Student: The target is a short-chain dehydrogenase from an unclassified Exiguobacterium.

Target sequence: MRPLTLITGVSRDKGIGAAIARKLAKEGHDLYLTHWTPFDGTDGVGAEPDFIHQFVDELQTLGARVAHEPYDLASGDAEGLLDRIEATLGVPSRLINNATFERHVNVDSFTTETLRAHYLVNNEGTFGLTFAFIERYKRAGLHDGRILFMVSGGPDATGSR

Starting minibinder: GKDIVDVVVEVLDDLDEDEPVIIIVIEIQDDDIDVIYIFYSDDSLSEDEEEEDEDEDEESKEYKEAVKEAFKEFKKNPKGFPKLFSVFVRRRN

Computed backbone of the complex, before any changes:
């Protein structure tokens, strides 16, 4: 039985999420990937639309069943996301919260209120997804599950680049 | 197969990152949630790691306990989670 792993924030070929997905595919996991790149005036969908299609092909060549969708954590639609995952690949037994701090931290570094609101929205979306994942995991009678949170430690990024 | 945690650790070791990444691992049990461990991806040096065969760093223990308590509060009241927010905003010193 191939474990199904949900990974959020897989948007770049050289990102941590993509590297994890490659290794998991090699280890016999099936994968559901979410990505979300806020509009920045170039593309409507994201910075690298060809990336995800080529990446899915790569993962499928490694033997994985793979699906993906754009998903905005701020939408709060974790139940809809999980419904779509279950209809496509089944109930996931692993969750990797990789999307939480990927892009928005450096936009509003000057205001504490904006930074606090940003963290609340991302954390609420992330933990809402986690809670919904746990409920579905338990309802399906799965065992041996894992939840990972990828947490960057660099709030002022001037030190390490 | 390999545990997913081991896979993620290998990825972080291979990436040669400049900024440490903290991983919080949670095991799901019937009635409870356990924090298994917190990993800091910092490979600056392990040449001299036998200086003090000591327990976990006090900072790491304190952080792990704070995460456990914050997740307990989240489980009780998922819609009001200010404790989890402050745990994830805490800066590394």
């Amino acid at each position: 039985m191939r474990p199904l792993t949900l990974i959020t924030g897989v948007s770049r070929d050289k990102g941590i999420g993509a590297a994890i997905a490659r290794k998991l595919a090699k280890e016999g996991h099936d994968l559901y990937l979410t990505h979300w790149t806020p509009f920045d005036g170039t593309d409507g969908v994201g910075a690298e639309p060809d990336f995800i299609h080529q990446f899915v092909d790569e993962l499928q060549t490694l033997g994985a069943r793979v699906a993906h969708e754009p998903y905005d954590l701020a939408s709060g639609d974790a139940e809809g996301l999980l419904d779509r995952i279950e209809a496509t690949l089944g109930v996931p037994s692993r969750l990797i919260n990789n999307a939480t701090f990927e892009r928005h931290v450096n936009v509003d570094s000057f205001t504490t209120e904006t930074l606090r609101a940003h963290y609340l929205v991302n954390n609420e979306g992330t933990f809402g997804l986690t809670f919904a994942f746990i409920e579905r995991y338990k309802r399906a009678g799965l065992h041996d599950g894992r939840i990972l949170f990828m947490v960057s430690g660099g709030p002022d990024a001037t030190g390490s680049r | 197969g390999k545990d997913i945690v081991d896979v993620v650790v290998e990825v972080l070791d291979d990436l040669d990152e400049d900024e440490p990444v903290i991983i919080i691992v949670i095991e799901i049990q019937d009635d409870d949630i356990d924090v298994i461990y917190i990993f800091y991806s910092d490979d600056s040096l392990s040449e001299d790691e036998e200086e003090e065969d000591e327990d976990e760093d006090e900072e790491s223990k304190e952080y792990k306990e704070a995460v456990k308590e914050a997740f307990k509060e989240f489980k009780k009241n998922p819609k009001g989670f200010p404790k989890l927010f402050s745990v994830f905003v805490r800066r590394r010193n």

All structures and outcomes here are computed predictions, not measurements.

Is E10Q+V11P worth making in the binder?

Tutor: Probably not; predicted binding falls sharply. Binder Glu10 originally forms a salt bridge with target Lys23, while Val11 rests against target Ala19, Ile20 and Lys23. The variant has no reliable placement. Glutamine removes the charge and proline may disrupt the first helix, so either could be responsible.

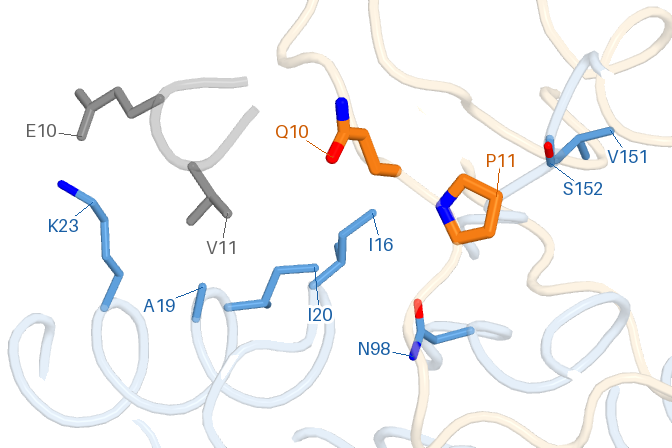
E10Q+V11P overlaid on the earlier pose, with old side chains gray, new ones orange, and target residues including Ala19, Ile20 and Lys23 blue. Each close-up shows one of several predicted models, with close polar atoms joined by dashes; the text goes by what most predictions agree on, which may be fewer bonds.

Student: If E10V+L12M+F74M were the only difference from the running best, would binding remain the same?

Tutor: No, it is predicted to drop steeply. Besides Glu10's salt bridge, this puts at risk binder Leu12's contacts with target Ile16 and Met150, and binder Phe74's with target Phe127 and Phe131. The new complex is too uncertain to show which matters.

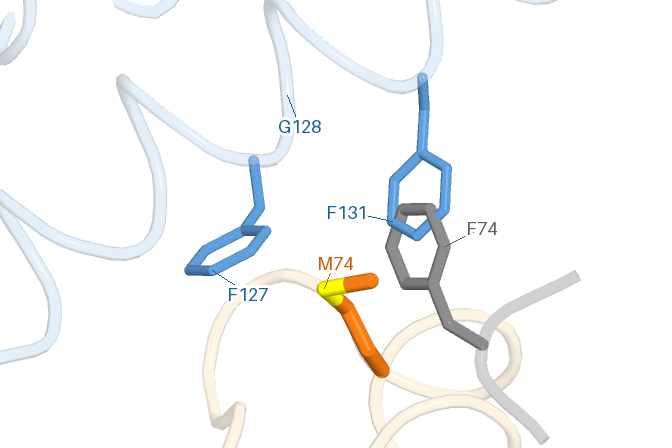
F74M near target Phe127 and Phe131.

Student: What is the expected affinity change for V5E+V89F?

Tutor: An increase, making this the running best. Binder Val5 only grazes target Arg146 and Leu148, whereas Glu5 forms a salt bridge with that arginine. Binder Phe89 reaches target Val151, where valine has no lasting contact. Charge pairing, added packing or both may help.

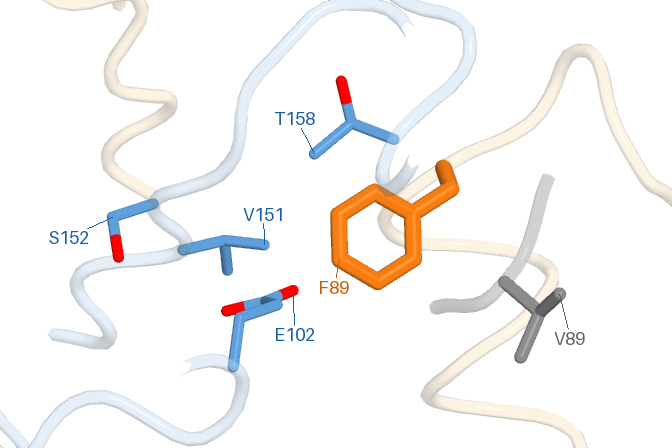
V89F near target Val151 and Ser152, with the old binder overlaid on the new pose.

Student: Might I24M+D30N+L45A be expected to bind more poorly?

Tutor: No; predicted binding is similar, so the running best stays. Binder Met24 keeps isoleucine's backbone hydrogen bond to target Phe149 and adds packing there, without evident benefit. Binder residue 30 still only skims the target around Lys138, and residue 45 makes no stable contact.

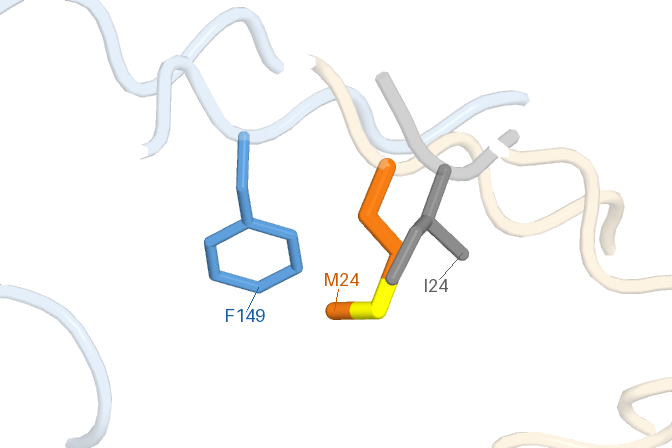
I24M beside target Phe149.

Student: Explain briefly how V21Q+P78G changes binding.

Tutor: It leaves modelled binding about as is, and isn't kept. Binder Gln21, like valine, brushes target Met150 and Val151, now with Ser152 too. Neither proline nor glycine at binder position 78 holds onto the target.

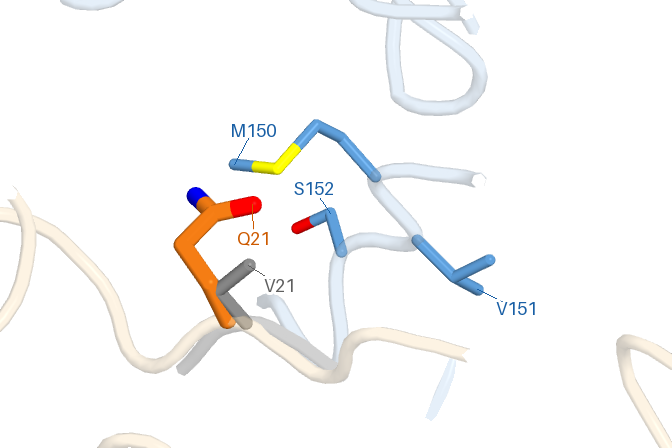
V21Q near target Met150, Val151 and Ser152.

Student: Characterise the binding outcome of D14E+P82V+F88W.

Tutor: Essentially unchanged in the prediction, so the running best stands. Binder Glu14 preserves aspartate's charge and its salt bridge to target Lys23. Binder Val82 loses proline's contact with target Phe127, and Trp88 loses phenylalanine's with target Phe149 and Val151. The binder shifts, and the contacts don't explain why these losses are tolerated.

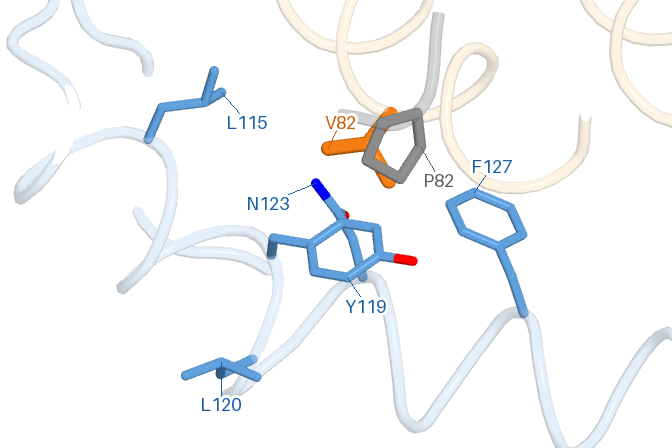
P82V near target Asn123 and Phe127.

Student: I'm thinking about I22V. Worth it?

Tutor: Not for binding; no real change is expected, and isoleucine stays. The shorter valine stops packing against target Val151 but retains the backbone hydrogen bond, suggesting that strand pairing matters more here than side-chain reach.

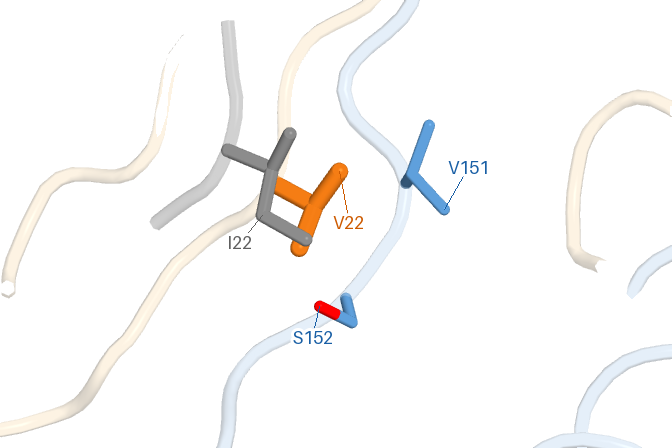
I22V beside target Val151 and Ser152.

Student: Would binding remain the same with I28F+F74Y+F85E?

Tutor: No, a large decrease is predicted. In the running best, binder Ile28 nestles among target Phe133, Tyr137, Gly145 and Ile147, while binder Phe74 and Phe85 meet target Phe131 and Asn123, respectively. The variant cannot be placed with confidence. Adding a hydroxyl and a charge near a largely hydrophobic surface may be costly, but no change is isolated.

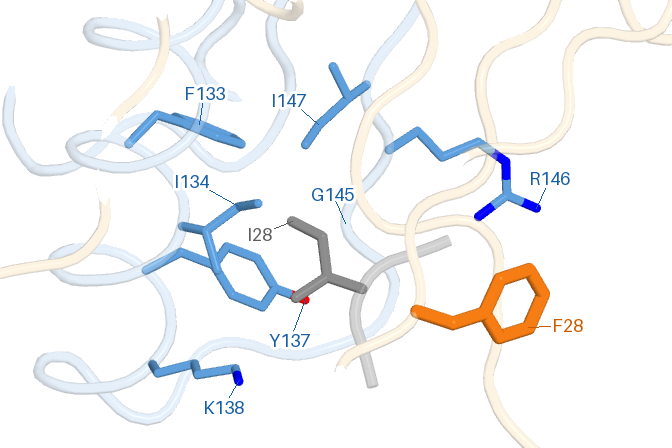
I28F overlaid on the earlier pose, near target Phe133, Tyr137 and Ile147.

Student: What affinity change is expected for V8F+K75R+F81Q?

Tutor: A decrease, despite added contacts. Binder Phe8 keeps valine's target partners Ile20, Leu148 and Met150, adding Ile16 and Ile96. From previously unengaged binder positions, Arg75 meets target Phe131 and Gln81 grazes target Glu124. The bulky ring might crowd its site, though the contacts don't establish a cause.

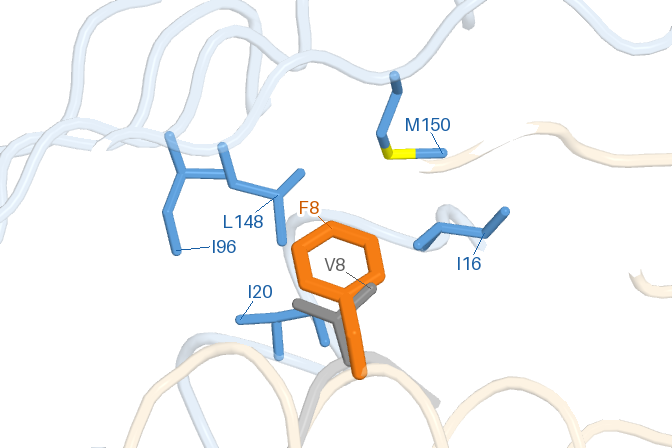
V8F among target Ile16, Ile20, Ile96, Leu148 and Met150.

Student: Might E10F+F81L bind more poorly?

Tutor: Yes, much poorer binding is expected, with no dependable pose. Binder Phe81 has no stable contact to lose, but replacing Glu10 removes the salt bridge to target Lys23. All three variants replacing Glu10 fare badly, which suggests the charge matters, although each carries other changes.

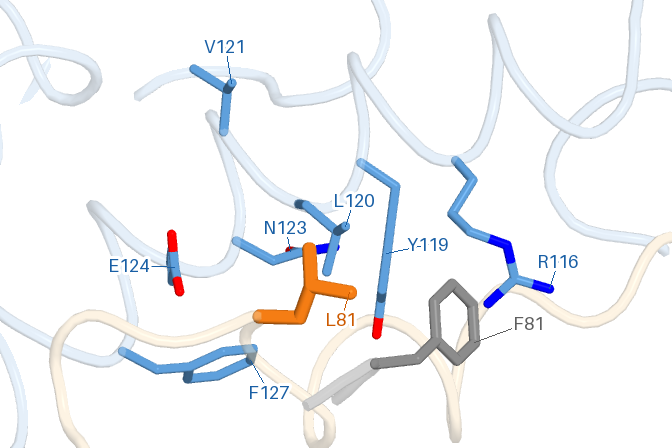
F81L overlaid on the earlier pose, near target Glu124 and Phe127.

Student: What does I23Y+P78N+F85V do to binding?

Tutor: It erodes predicted binding. Binder residue 23 trades target Leu148 for Met150, Val85 loses phenylalanine's contact with target Asn123, and binder residue 78 stays unengaged. The binder repositions, perhaps because tyrosine fits the strand's site poorly or valine is too short.

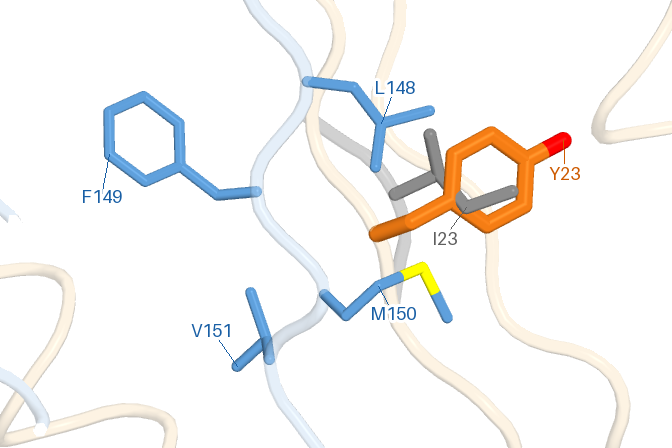
I23Y near target Leu148 and Met150.

Student: How would you characterise the outcome of P20E+I28F+S60Q?

Tutor: Greatly improved predicted binding; this becomes the running best. Binder Phe28 loses isoleucine's contact with target Phe133, keeps Tyr137, Gly145 and Ile147, and adds a backbone hydrogen bond to Gly145. Binder residue 20 still only brushes target Ser152, and residue 60 remains uninvolved. Elsewhere, binder Phe71 and Pro78 gain target Ile134 and Phe131, respectively, while binder Val8 loses some packing.

Extended strand pairing is a plausible explanation, but Phe28 cannot take sole credit. It also appears in the much poorer I28F+F74Y+F85E variant, so the accompanying changes matter.

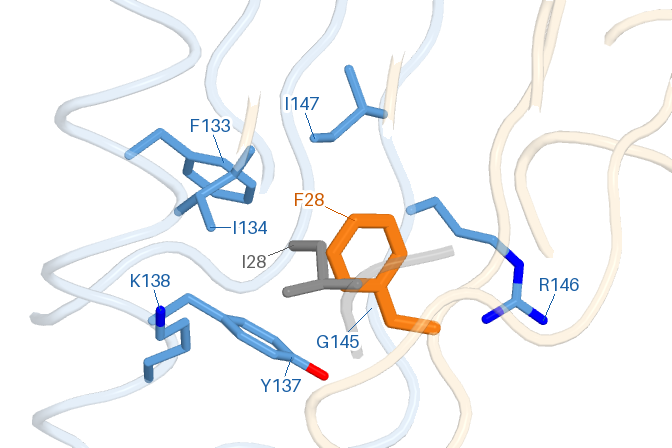
I28F near target Tyr137, Gly145 and Ile147.

Student: Is F89Q worth trying?

Tutor: Probably, yes. A gain is predicted, and it joins the running best. Binder Phe89 lies against target Val151, whereas Gln89 only skims Val151 and Ser152; binder Lys75 also gains contact with target Ile134. A polar side chain may suit this edge better, though the local contacts alone don't explain the gain.

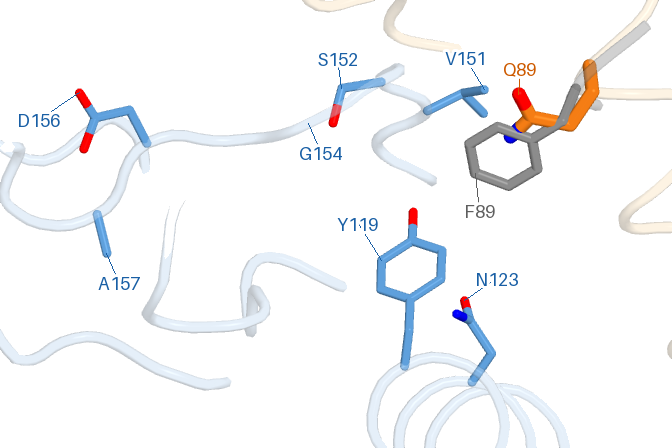
F89Q near target Val151 and Ser152.

Student: With E5M+E19Q+F71Y as the only difference, would binding hold steady?

Tutor: No, it is predicted to fall a long way. Binder Met5 cannot keep the salt bridge to target Arg146, and Tyr71 loses phenylalanine's packing with target Ile134, Ile147 and Phe149 as the binder moves. Binder residue 19 has no lasting contact either way. Lost charge and a hydroxyl at a hydrophobic patch are both plausible causes.

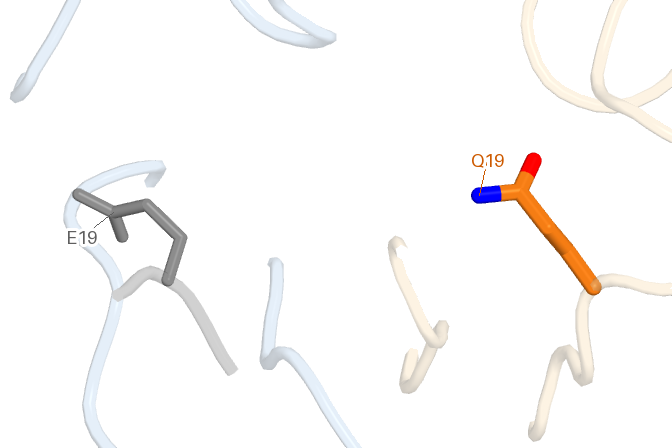
E19Q with the old binder overlaid on the new pose and no target residue near enough to draw.

Student: What is the expected affinity change for V67T+Q89F?

Tutor: A large decrease. Binder Phe89 now meets target Tyr119 in place of glutamine's light contacts, while binder Phe74 loses target Phe127 and Lys75 loses target Ile134. This fits the earlier preference for glutamine. Binder residue 67 stays off the interface, but threonine might add to the loss by unsettling its helix.

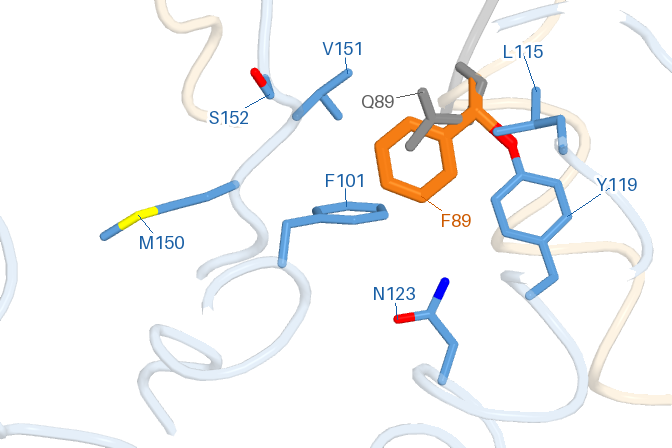
Q89F near target Tyr119 and Val151, with the old binder overlaid on the new pose.

Student: Should we expect F74Y+F81I to bind more poorly?

Tutor: Yes, poorer binding is expected. Binder Phe74 contacts target Phe127, Thr130 and Phe131; tyrosine keeps only Phe131. Binder Phe81 by now rests on target Glu124 and Phe127, whereas isoleucine merely grazes Glu124. Both changes give up contact with target Phe127, which may explain the decline.

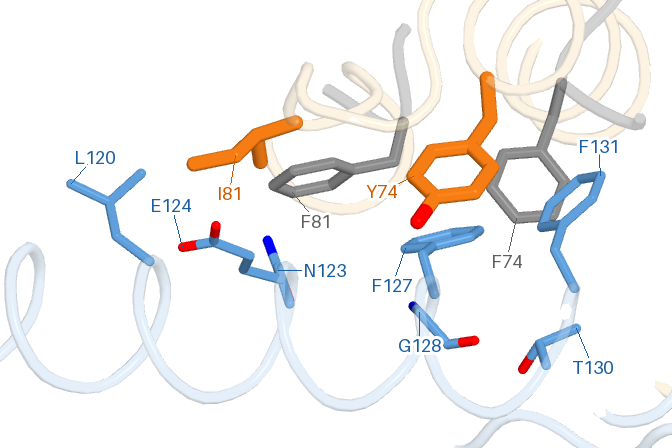
F74Y+F81I near target Glu124, Phe127 and Phe131.

Student: Which design is best overall, and what does this target want?

Tutor: The best carries V5E+P20E+I28F+S60Q+V89Q and is predicted to bind far better than the start.

Final sequence: GKDIEDVVVEVLDDLDEDEEVIIIVIEFQDDDIDVIYIFYSDDSLSEDEEEEDEDEDEEQKEYKEAVKEAFKEFKKNPKGFPKLFSVFQRRRN

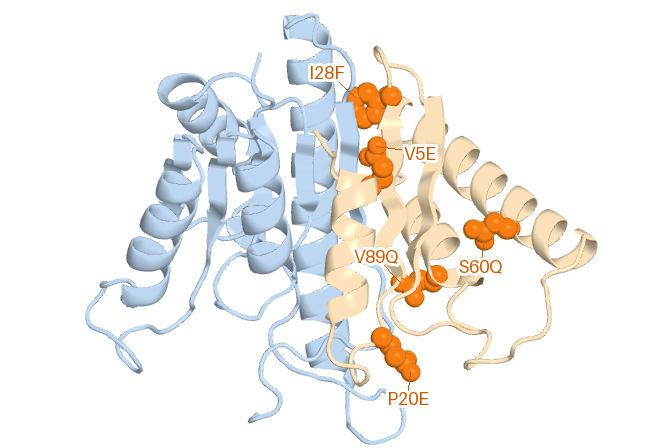
The final complex, with the target pale blue, the binder pale orange and side chains that differ from the start as orange spheres.

The predictions favor a binder strand whose residues 22, 24, 26 and 28 form backbone hydrogen bonds with target Val151, Phe149, Ile147 and Gly145. Hydrophobic side chains suit it, with some freedom at 22 and 24, and phenylalanine at 28 in the best design.

Along the binder's first helix, they favor aliphatic Ile4, Val7 and Val11 against the patch around target Ile20 and Leu24. Acidic residues flank them: binder Asp3 and Glu5 pair with target Arg146, and binder Glu10 with target Lys23. Binder phenylalanines 71, 74, 81 and 85, joined by the more tolerant 88, cover the hydrophobic face around target Phe127, Phe131 and Phe149. At binder position 89, glutamine is preferred to phenylalanine.

The predictions argue against proline in the first helix, losing the acids at 5 or 10, bulky rings at 8 or 23, tyrosine at 71 or 74, and small or charged residues at 85. These cautions come from combined changes, so each remains an inference.